# Varying a nanobody against a YugN-like protein

The target was a YugN-like family protein from Priestia.

Target sequence: MKFEYAKFDSLKVDLDLLDEIMHQFGLVRAGQWDYERVTYDRKFEFQRDTFYLRVQGHAISGDVGGRHAVIHLMTPLLGKHYYPHGVEYGDGEYFPPSLVEQCEKILTQIKSQLETVQL

Starting nanobody, numbered sequentially along the chain: QVQLVESGGALVQPGGSLRLSCAASGFTSAIREMRWYRQAPGKEREWVAGILSRSGRTSYEDSVEGRFTISRDDARNTVYLQMNSLKPEDTAVYYCAAIVIRRGLPAYQYWGQGTQVTVSS

Predicted starting complex, target first:
């Protein structure tokens, strides 16, 4: 699912500050190779299911592997892990309402801190 | 808390140069980035340049890249903005800002009071 009401797509943040803030909320960099994009994931275990809160962004100045990168954030996602197929972020998935509410609270807190430090 | 004092604003001719200074005091070890902003009359405040405290990595707004240089002197807790090839459109109040991040506390941005730069014949 997408958290379109979170309004993350207006934010531009230095990569080093973005990393620090996202780690405070338990979102860690995904290990995937990409010099133009960053991905942050937080894992949730709920009723024997695994879910991921995902925040992504793309470099608009510098690159992700470089010394200076400015990241334009994208709309946050919530996905469910399906063995063996991987994580599904698409429309039509059911998510527990309590998990969605928890993710919305986390994203509100993240947005507030990112707004303070954005360019 | 962090306190910031800007200096160096002046009247200069087009094509001239000027160096701004920003002295930081207080909890300077929590500073993650030092920035310059500017505000021209009747316009929104805009970001100009930044320098990250840990890496020293610099970044610039497109219209000033190649003309302005941000630097720091760690011994003096001072950040500089060297402005070359000045244009009338660079006329603004220039503000220093410090981004402070501490574990368990919200991020905060401290501001100086500003220094006036005027580029005119």
């Amino acid at each position: 699912m997408k958290f379109e009401y979170a309004k993350f797509d207006s934010l531009k943040v230095d990569l080093d500050l973005l990393d620090e803030i996202m780690h405070q909320f338990g979102l860690v960099r995904a290990g995937q190779w990409d010099y133009e994009r960053v991905t942050y994931d937080r894992k949730f275990e709920f009723q024997r299911d695994t879910f991921y809160l995902r925040v992504q962004g793309h470099a608009i100045s510098g690159d992700v592997g470089g010394r200076h990168a400015v990241i334009h954030l994208m709309t946050p996602l919530l996905g469910k892990h399906y063995y063996p197929h991987g994580v599904e972020y698409g429309d039509g998935e059911y998510f527990p309402p309590s998990l969605v509410e928890q993710c919305e609270k986390i994203l509100t807190q993240i947005k507030s801190q990112l707004e303070t430090v954005q360019l | 808390q962090v306190q910031l004092v800007e200096s160096g604003g002046a009247l200069v001719q087009p094509g001239g140069s000027l160096r701004l200074s920003c002295a930081a005091s207080g909890f300077t070890s929590a500073i993650r980035e030092m920035r310059w902003y500017r505000q021209a009359p009747g316009k929104e405040r805009e970001w100009v340049a930044g320098i990250l405290s840990r890496s020293g990595r610099t970044s610039y707004e497109d219209s000033v890249e190649g003309r302005f240089t941000i630097s720091r002197d760690d011994a003096r807790n001072t950040v500089y903005l060297q402005m070359n090839s000045l244009k009338p459109e660079d006329t603004a109040v220039y503000y220093c800002a410090a981004i402070v991040i501490r574990r368990g506390l919200p991020a905060y941005q401290y501001w100086g009071q500003g220094t006036q730069v005027t580029v005119s014949s």

Every structure here was modelled, and every binding outcome was predicted from those models rather than measured.

## The CDR1 and CDR3 contacts

The first candidate carried Ile99Trp in the binder's CDR3, where the isoleucine rested against the target's Val117. The mutation was predicted to weaken binding greatly compared with the starting design. No reliable bound arrangement emerged, perhaps because tryptophan's broad ring system could not fit where a compact aliphatic side chain had met the target's helix.

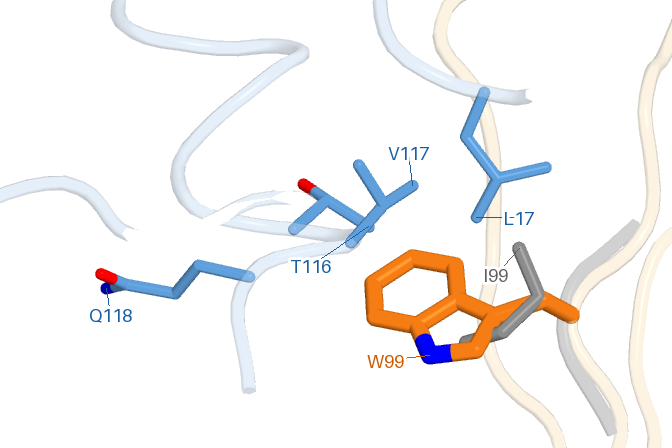
Ile99Trp laid onto the earlier design's pose, with the old side chain in gray, the new one in orange, and target residues Leu17, Thr116, Val117 and Gln118 in blue. Dashes in these pictures mark polar contacts in a single prediction; the text follows the consensus of the predictions, so the two can differ.

Arg32Tyr changed a CDR1 arginine that lay against the target's Leu17 and Glu20 and formed a salt bridge with the latter. This variant was expected to bind more weakly than the running best, still the starting design. Its placement on the target was uncertain. Tyrosine can supply packing surface but no positive charge, so the lost pairing with Glu20 was a likely cause.

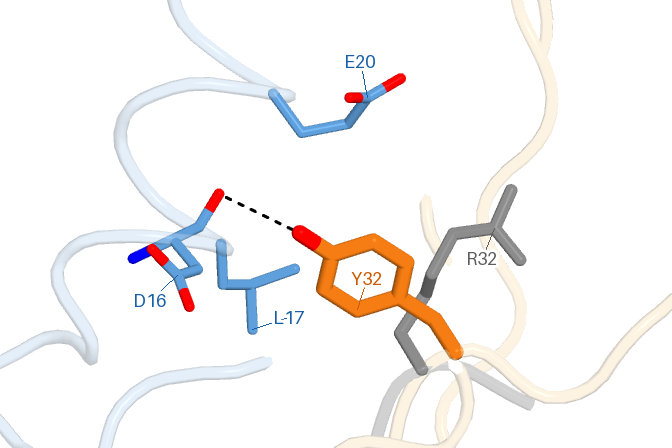
Arg32Tyr beside the target's Asp16, Leu17 and Glu20.

Next came Arg35Tyr, also in CDR1. This arginine formed a salt bridge with the target's Asp14 and hydrogen bonds to the backbone of Val117 and Gln118. Following the mutation, the target was predicted to be bound far worse than by the running best. The model settled on no clear complex, and a neutral, rigid ring probably could not link the acid to the backbone as arginine's guanidinium group had.

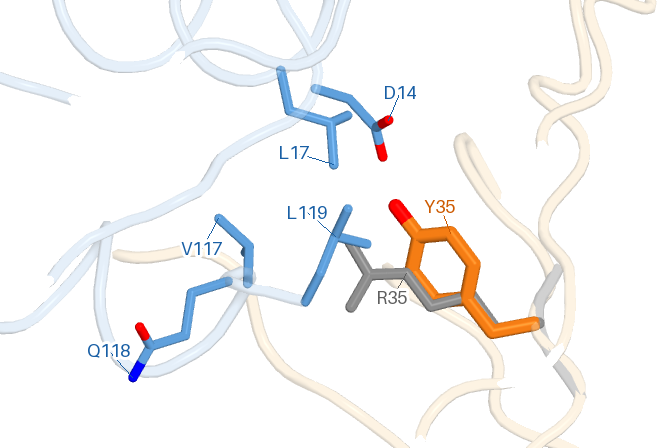
Arg35Tyr overlaid on the earlier design's pose, with the target's Asp14, Val117, Gln118 and Leu119.

Ala107His enlarged a CDR3 residue that sat against the target's Thr116. With histidine there, the binder's computed engagement was severely impaired. The new contacts could not be read with confidence, but a position filled by a single methyl group may have had no room for a ring.

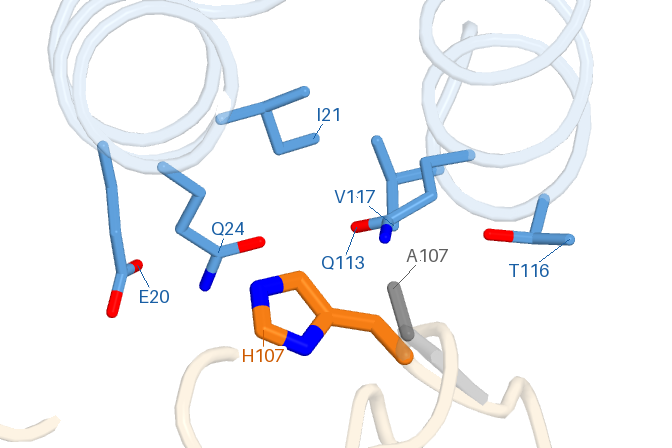
Ala107His among target residues including Ile21, Gln113, Thr116 and Val117.

Arg35Ser put a small polar residue in place of the arginine that joined the target's Asp14 to its C-terminal backbone. The mutation was predicted to weaken binding sharply, and it yielded no dependable pose. Serine can donate a hydrogen bond, but it is uncharged and was presumably too short to reach these partners.

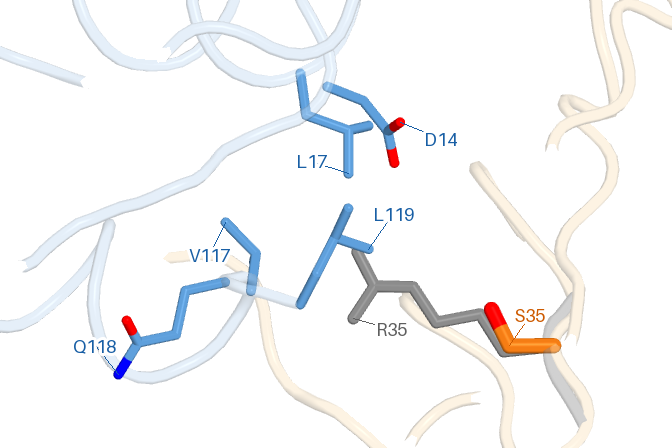
Arg35Ser placed on the earlier design's pose, near the target's Asp14, Val117 and Gln118.

Arg35Leu replaced the same salt-bridging, hydrogen-bonding arginine with a hydrophobic side chain. This candidate was expected to bind much more weakly than the running best. It could not be placed convincingly on the target. Leucine offers nothing to a carboxylate or a backbone carbonyl, which suggested that nonpolar bulk was no substitute for the polar bonds.

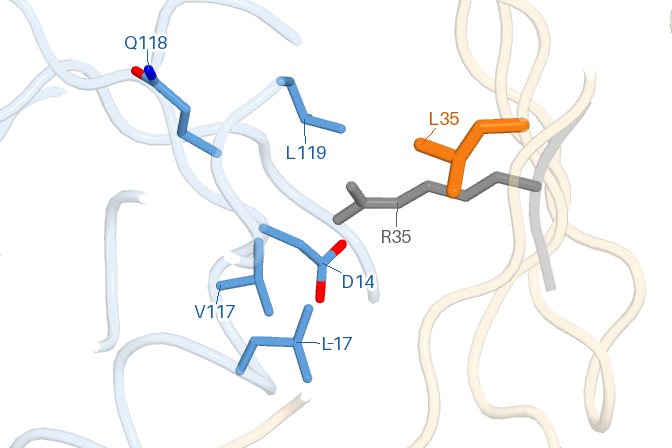
Arg35Leu with the target's Asp14, Leu17, Val117, Gln118 and Leu119.

Ala107Asn returned to the CDR3 alanine beside the target's Thr116. After this change, the target was predicted to be bound worse, so the starting design remained the running best. The bound geometry was again unclear. Asparagine is smaller than histidine and cost less, a pattern consistent with limited space.

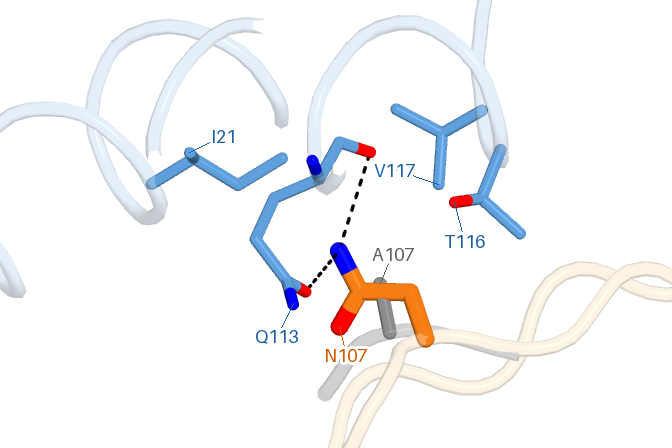
Ala107Asn near the target's Ile21, Gln113, Thr116 and Val117.

Tyr108Gln altered the next CDR3 residue, which only grazed the target's Thr116. The binder's modelled engagement was enhanced, and this candidate became the running best, with Gln108 carried forward. Glutamine also made little direct contact, but the backbone of the binder's Ala107 gained a hydrogen bond to the target's Gln113. The benefit may therefore have been indirect, with the loop settling differently once the aromatic ring was gone.

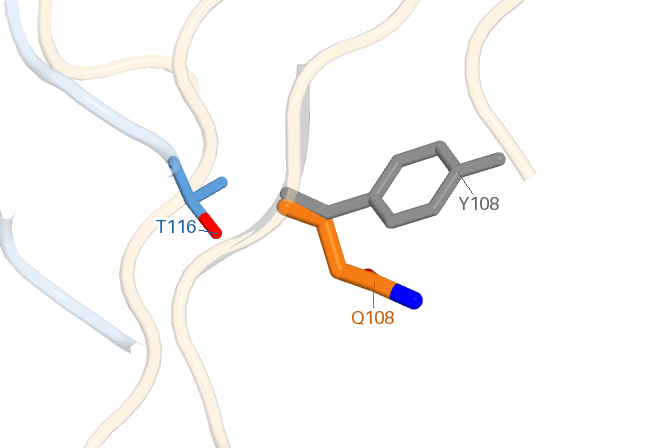
Tyr108Gln beside the target's Thr116.

On that background, Ile101Thr changed a CDR3 isoleucine that leaned on the target's Glu20. The mutation was predicted to weaken binding greatly, and no trustworthy complex was found. Threonine keeps isoleucine's branching but is shorter and more polar, so it probably covered this part of the target's helix less well.

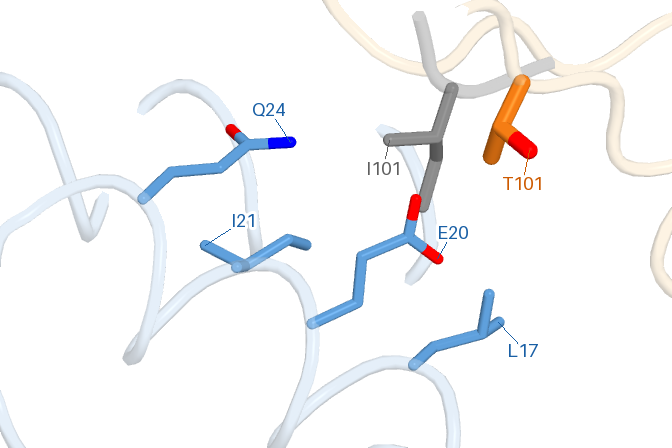
Ile101Thr with the target's Leu17, Glu20, Ile21 and Gln24.

Arg35Gln revisited the CDR1 arginine, which in the running best touched the target's Leu119 as well as bonding to Asp14 and the Val117 and Gln118 backbone. The variant was expected to bind far more weakly, and its pose was unresolved. Glutamine is fairly long and can donate hydrogen bonds, yet it fared like tyrosine, serine and leucine. Arginine's combination of charge, reach and hydrogen bonding seemed to be what mattered.

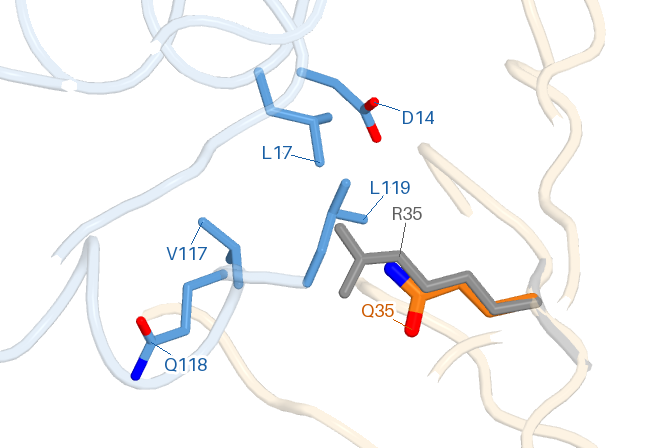
Arg35Gln superimposed on the earlier design's pose, with the target's Asp14, Val117, Gln118 and Leu119.

## The rim and the surface around the target's Asp14 and Glu20

Leu105Tyr changed a CDR3 leucine that just brushed the target's Gln113. The target was predicted to be bound about as well as before, and the mutation was not kept. Tyrosine found no lasting contact, suggesting that this position contributed little with either side chain.

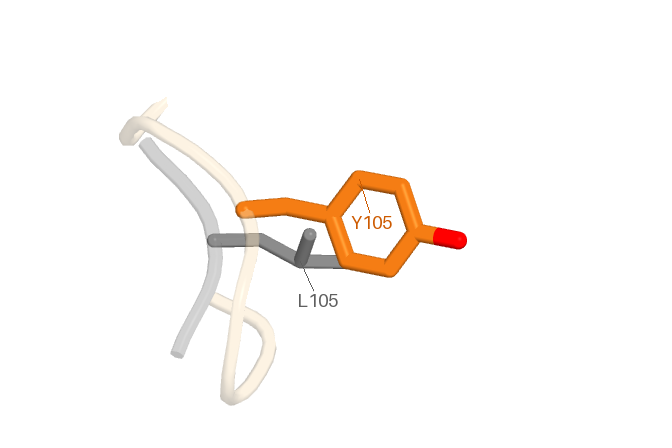
Leu105Tyr, with no target residue close enough to be drawn.

Arg32Lys exchanged one basic residue for another where CDR1 met the target's Leu17 and paired with Glu20. Computed engagement was roughly preserved, and the running best kept its arginine. Lysine maintained both interactions. Elsewhere, the binder's Ile101 gained contact with the target's Leu17, while the binder's Arg54 lost a salt bridge to Glu20. Set beside the tyrosine result, this pointed to a flexible, positively charged side chain as the requirement at position 32.

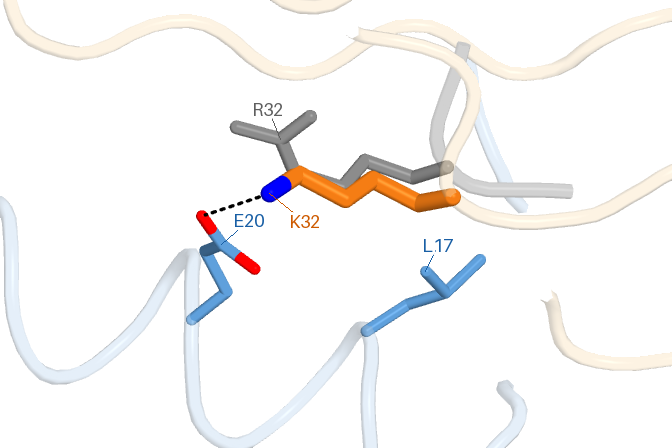
Arg32Lys beside the target's Leu17 and Glu20.

In CDR2, Ser55His replaced a serine in marginal contact with the target's Asp16. The mutation left predicted binding about as it was and was not carried forward. Histidine made no consistent contact, and the salt bridge from the binder's Arg54 to the target's Glu20 again disappeared. That bridge may have been dispensable, since it was lost in both candidates without a clear penalty.

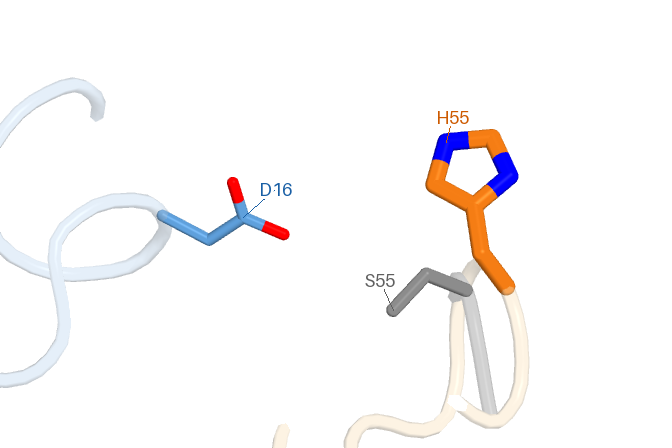
Ser55His near the target's Asp16.

Ile101Arg put a positive charge in place of the CDR3 isoleucine lying against the target's Glu20. This variant was expected to bind much more weakly than the running best, and it gave no credible bound arrangement. A nearby acid does not guarantee a useful salt bridge. Together with the threonine result, this suggested that the position needed a well-fitted hydrophobic group against the glutamate's carbon chain and its nonpolar neighbours.

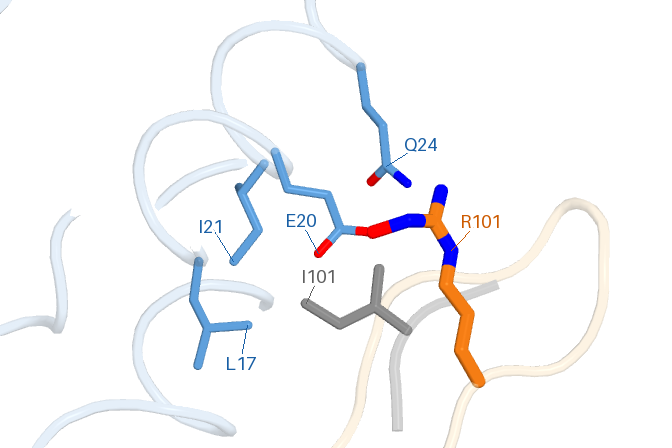
Ile101Arg with the target's Leu17, Glu20, Ile21 and Gln24.

Glu33Ser changed a CDR1 glutamate that touched the target's Leu17 and sat close to Asp14, another negative charge. Following the mutation, the target was predicted to be bound better, and Ser33 joined Gln108 in the running best. Serine scarcely reached either target residue, while the binder's Leu52 gained contact with Asp14. Relief from charge repulsion probably outweighed the packing that was given up.

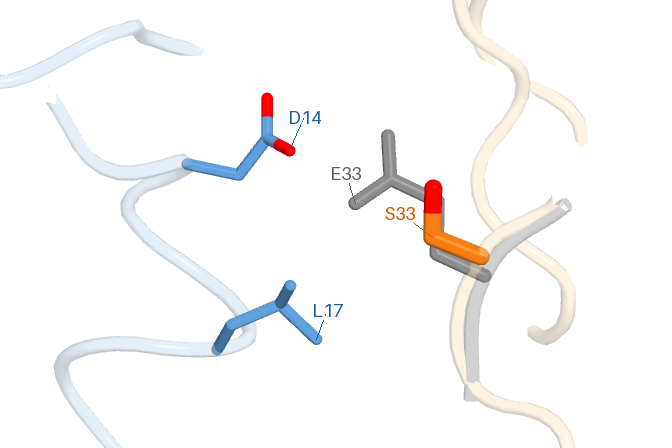
Glu33Ser beside the target's Asp14 and Leu17.

## CDR3 beside the target's C-terminus

Gln108Glu added a negative charge at the CDR3 position that skimmed the target's Thr116. Modelled engagement was essentially preserved, and glutamine stayed in the running best. Glutamate touched Thr116 just as lightly, which fitted the idea that the earlier gain came from removing tyrosine rather than from a specific glutamine contact.

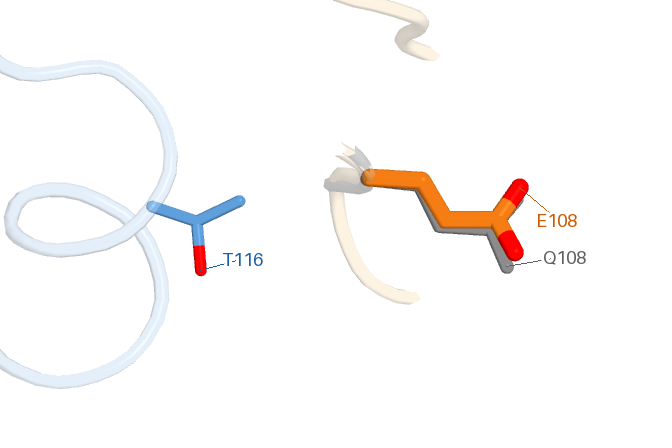
Gln108Glu near the target's Thr116.

Gln109Arg added a positive charge one residue further along, where the binder's glutamine also had only a glancing contact with the target's Thr116. The mutation was predicted to strengthen binding, and it was kept. Arginine lay against Thr116 and formed hydrogen bonds to the backbone of Thr116 and Gln118. Carbonyls at the end of a helix often lack partners within their own chain, which likely suited a long, positively charged donor.

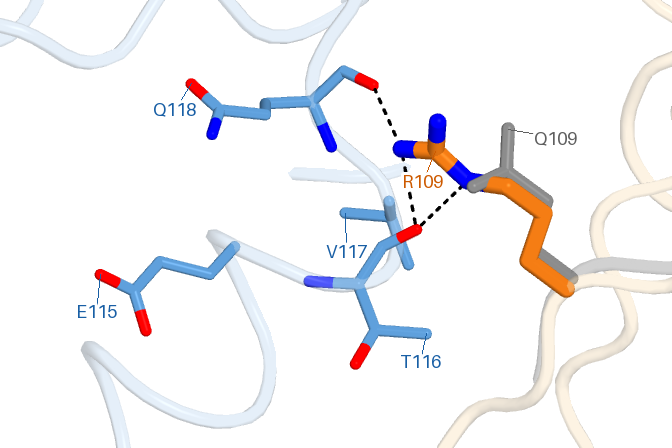
Gln109Arg with the target's Glu115, Thr116, Val117 and Gln118.

## The whole interface

The best design overall combined Glu33Ser, Tyr108Gln and Gln109Arg. It was predicted to bind far better than the starting nanobody, and its interface was modelled with confidence.

Final sequence: QVQLVESGGALVQPGGSLRLSCAASGFTSAIRSMRWYRQAPGKEREWVAGILSRSGRTSYEDSVEGRFTISRDDARNTVYLQMNSLKPEDTAVYYCAAIVIRRGLPAQRYWGQGTQVTVSS

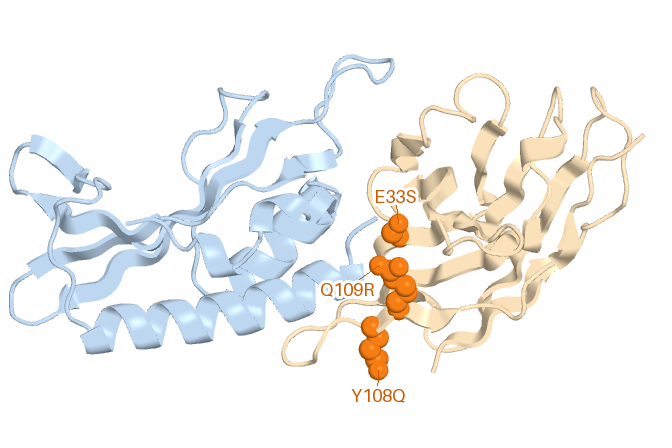
The final complex, with the target in pale blue, the binder in pale orange, and the side chains that differ from the start as orange spheres.

The predictions favored a binder that met this target's acids and C-terminal backbone with long, basic side chains. The binder's Arg35 served both, linking the target's Asp14 to the backbone of Val117 and Gln118, and every replacement tried carried a large predicted cost. Binder position 32 accepted arginine or lysine opposite the target's Glu20, while arginine at 109 added further backbone hydrogen bonds.

Between these polar anchors, the models preferred closely fitted nonpolar residues: the binder's Ile99 on the target's Val117, Ile101 on Leu17, Glu20 and Ile21, and a small Ala107 on Thr116. Framework residues Tyr37 and Trp47 lay against the target's Leu119, though neither was varied. At the binder's rim, positions 55 and 105 tolerated the changes tried, and 108 did better with glutamine than with tyrosine, with glutamate about as good as glutamine.

The predictions argued against a negative charge at binder position 33 beside the target's Asp14, neutral residues at 32 or 35, added bulk at 99 or 107, and polar or charged side chains at 101.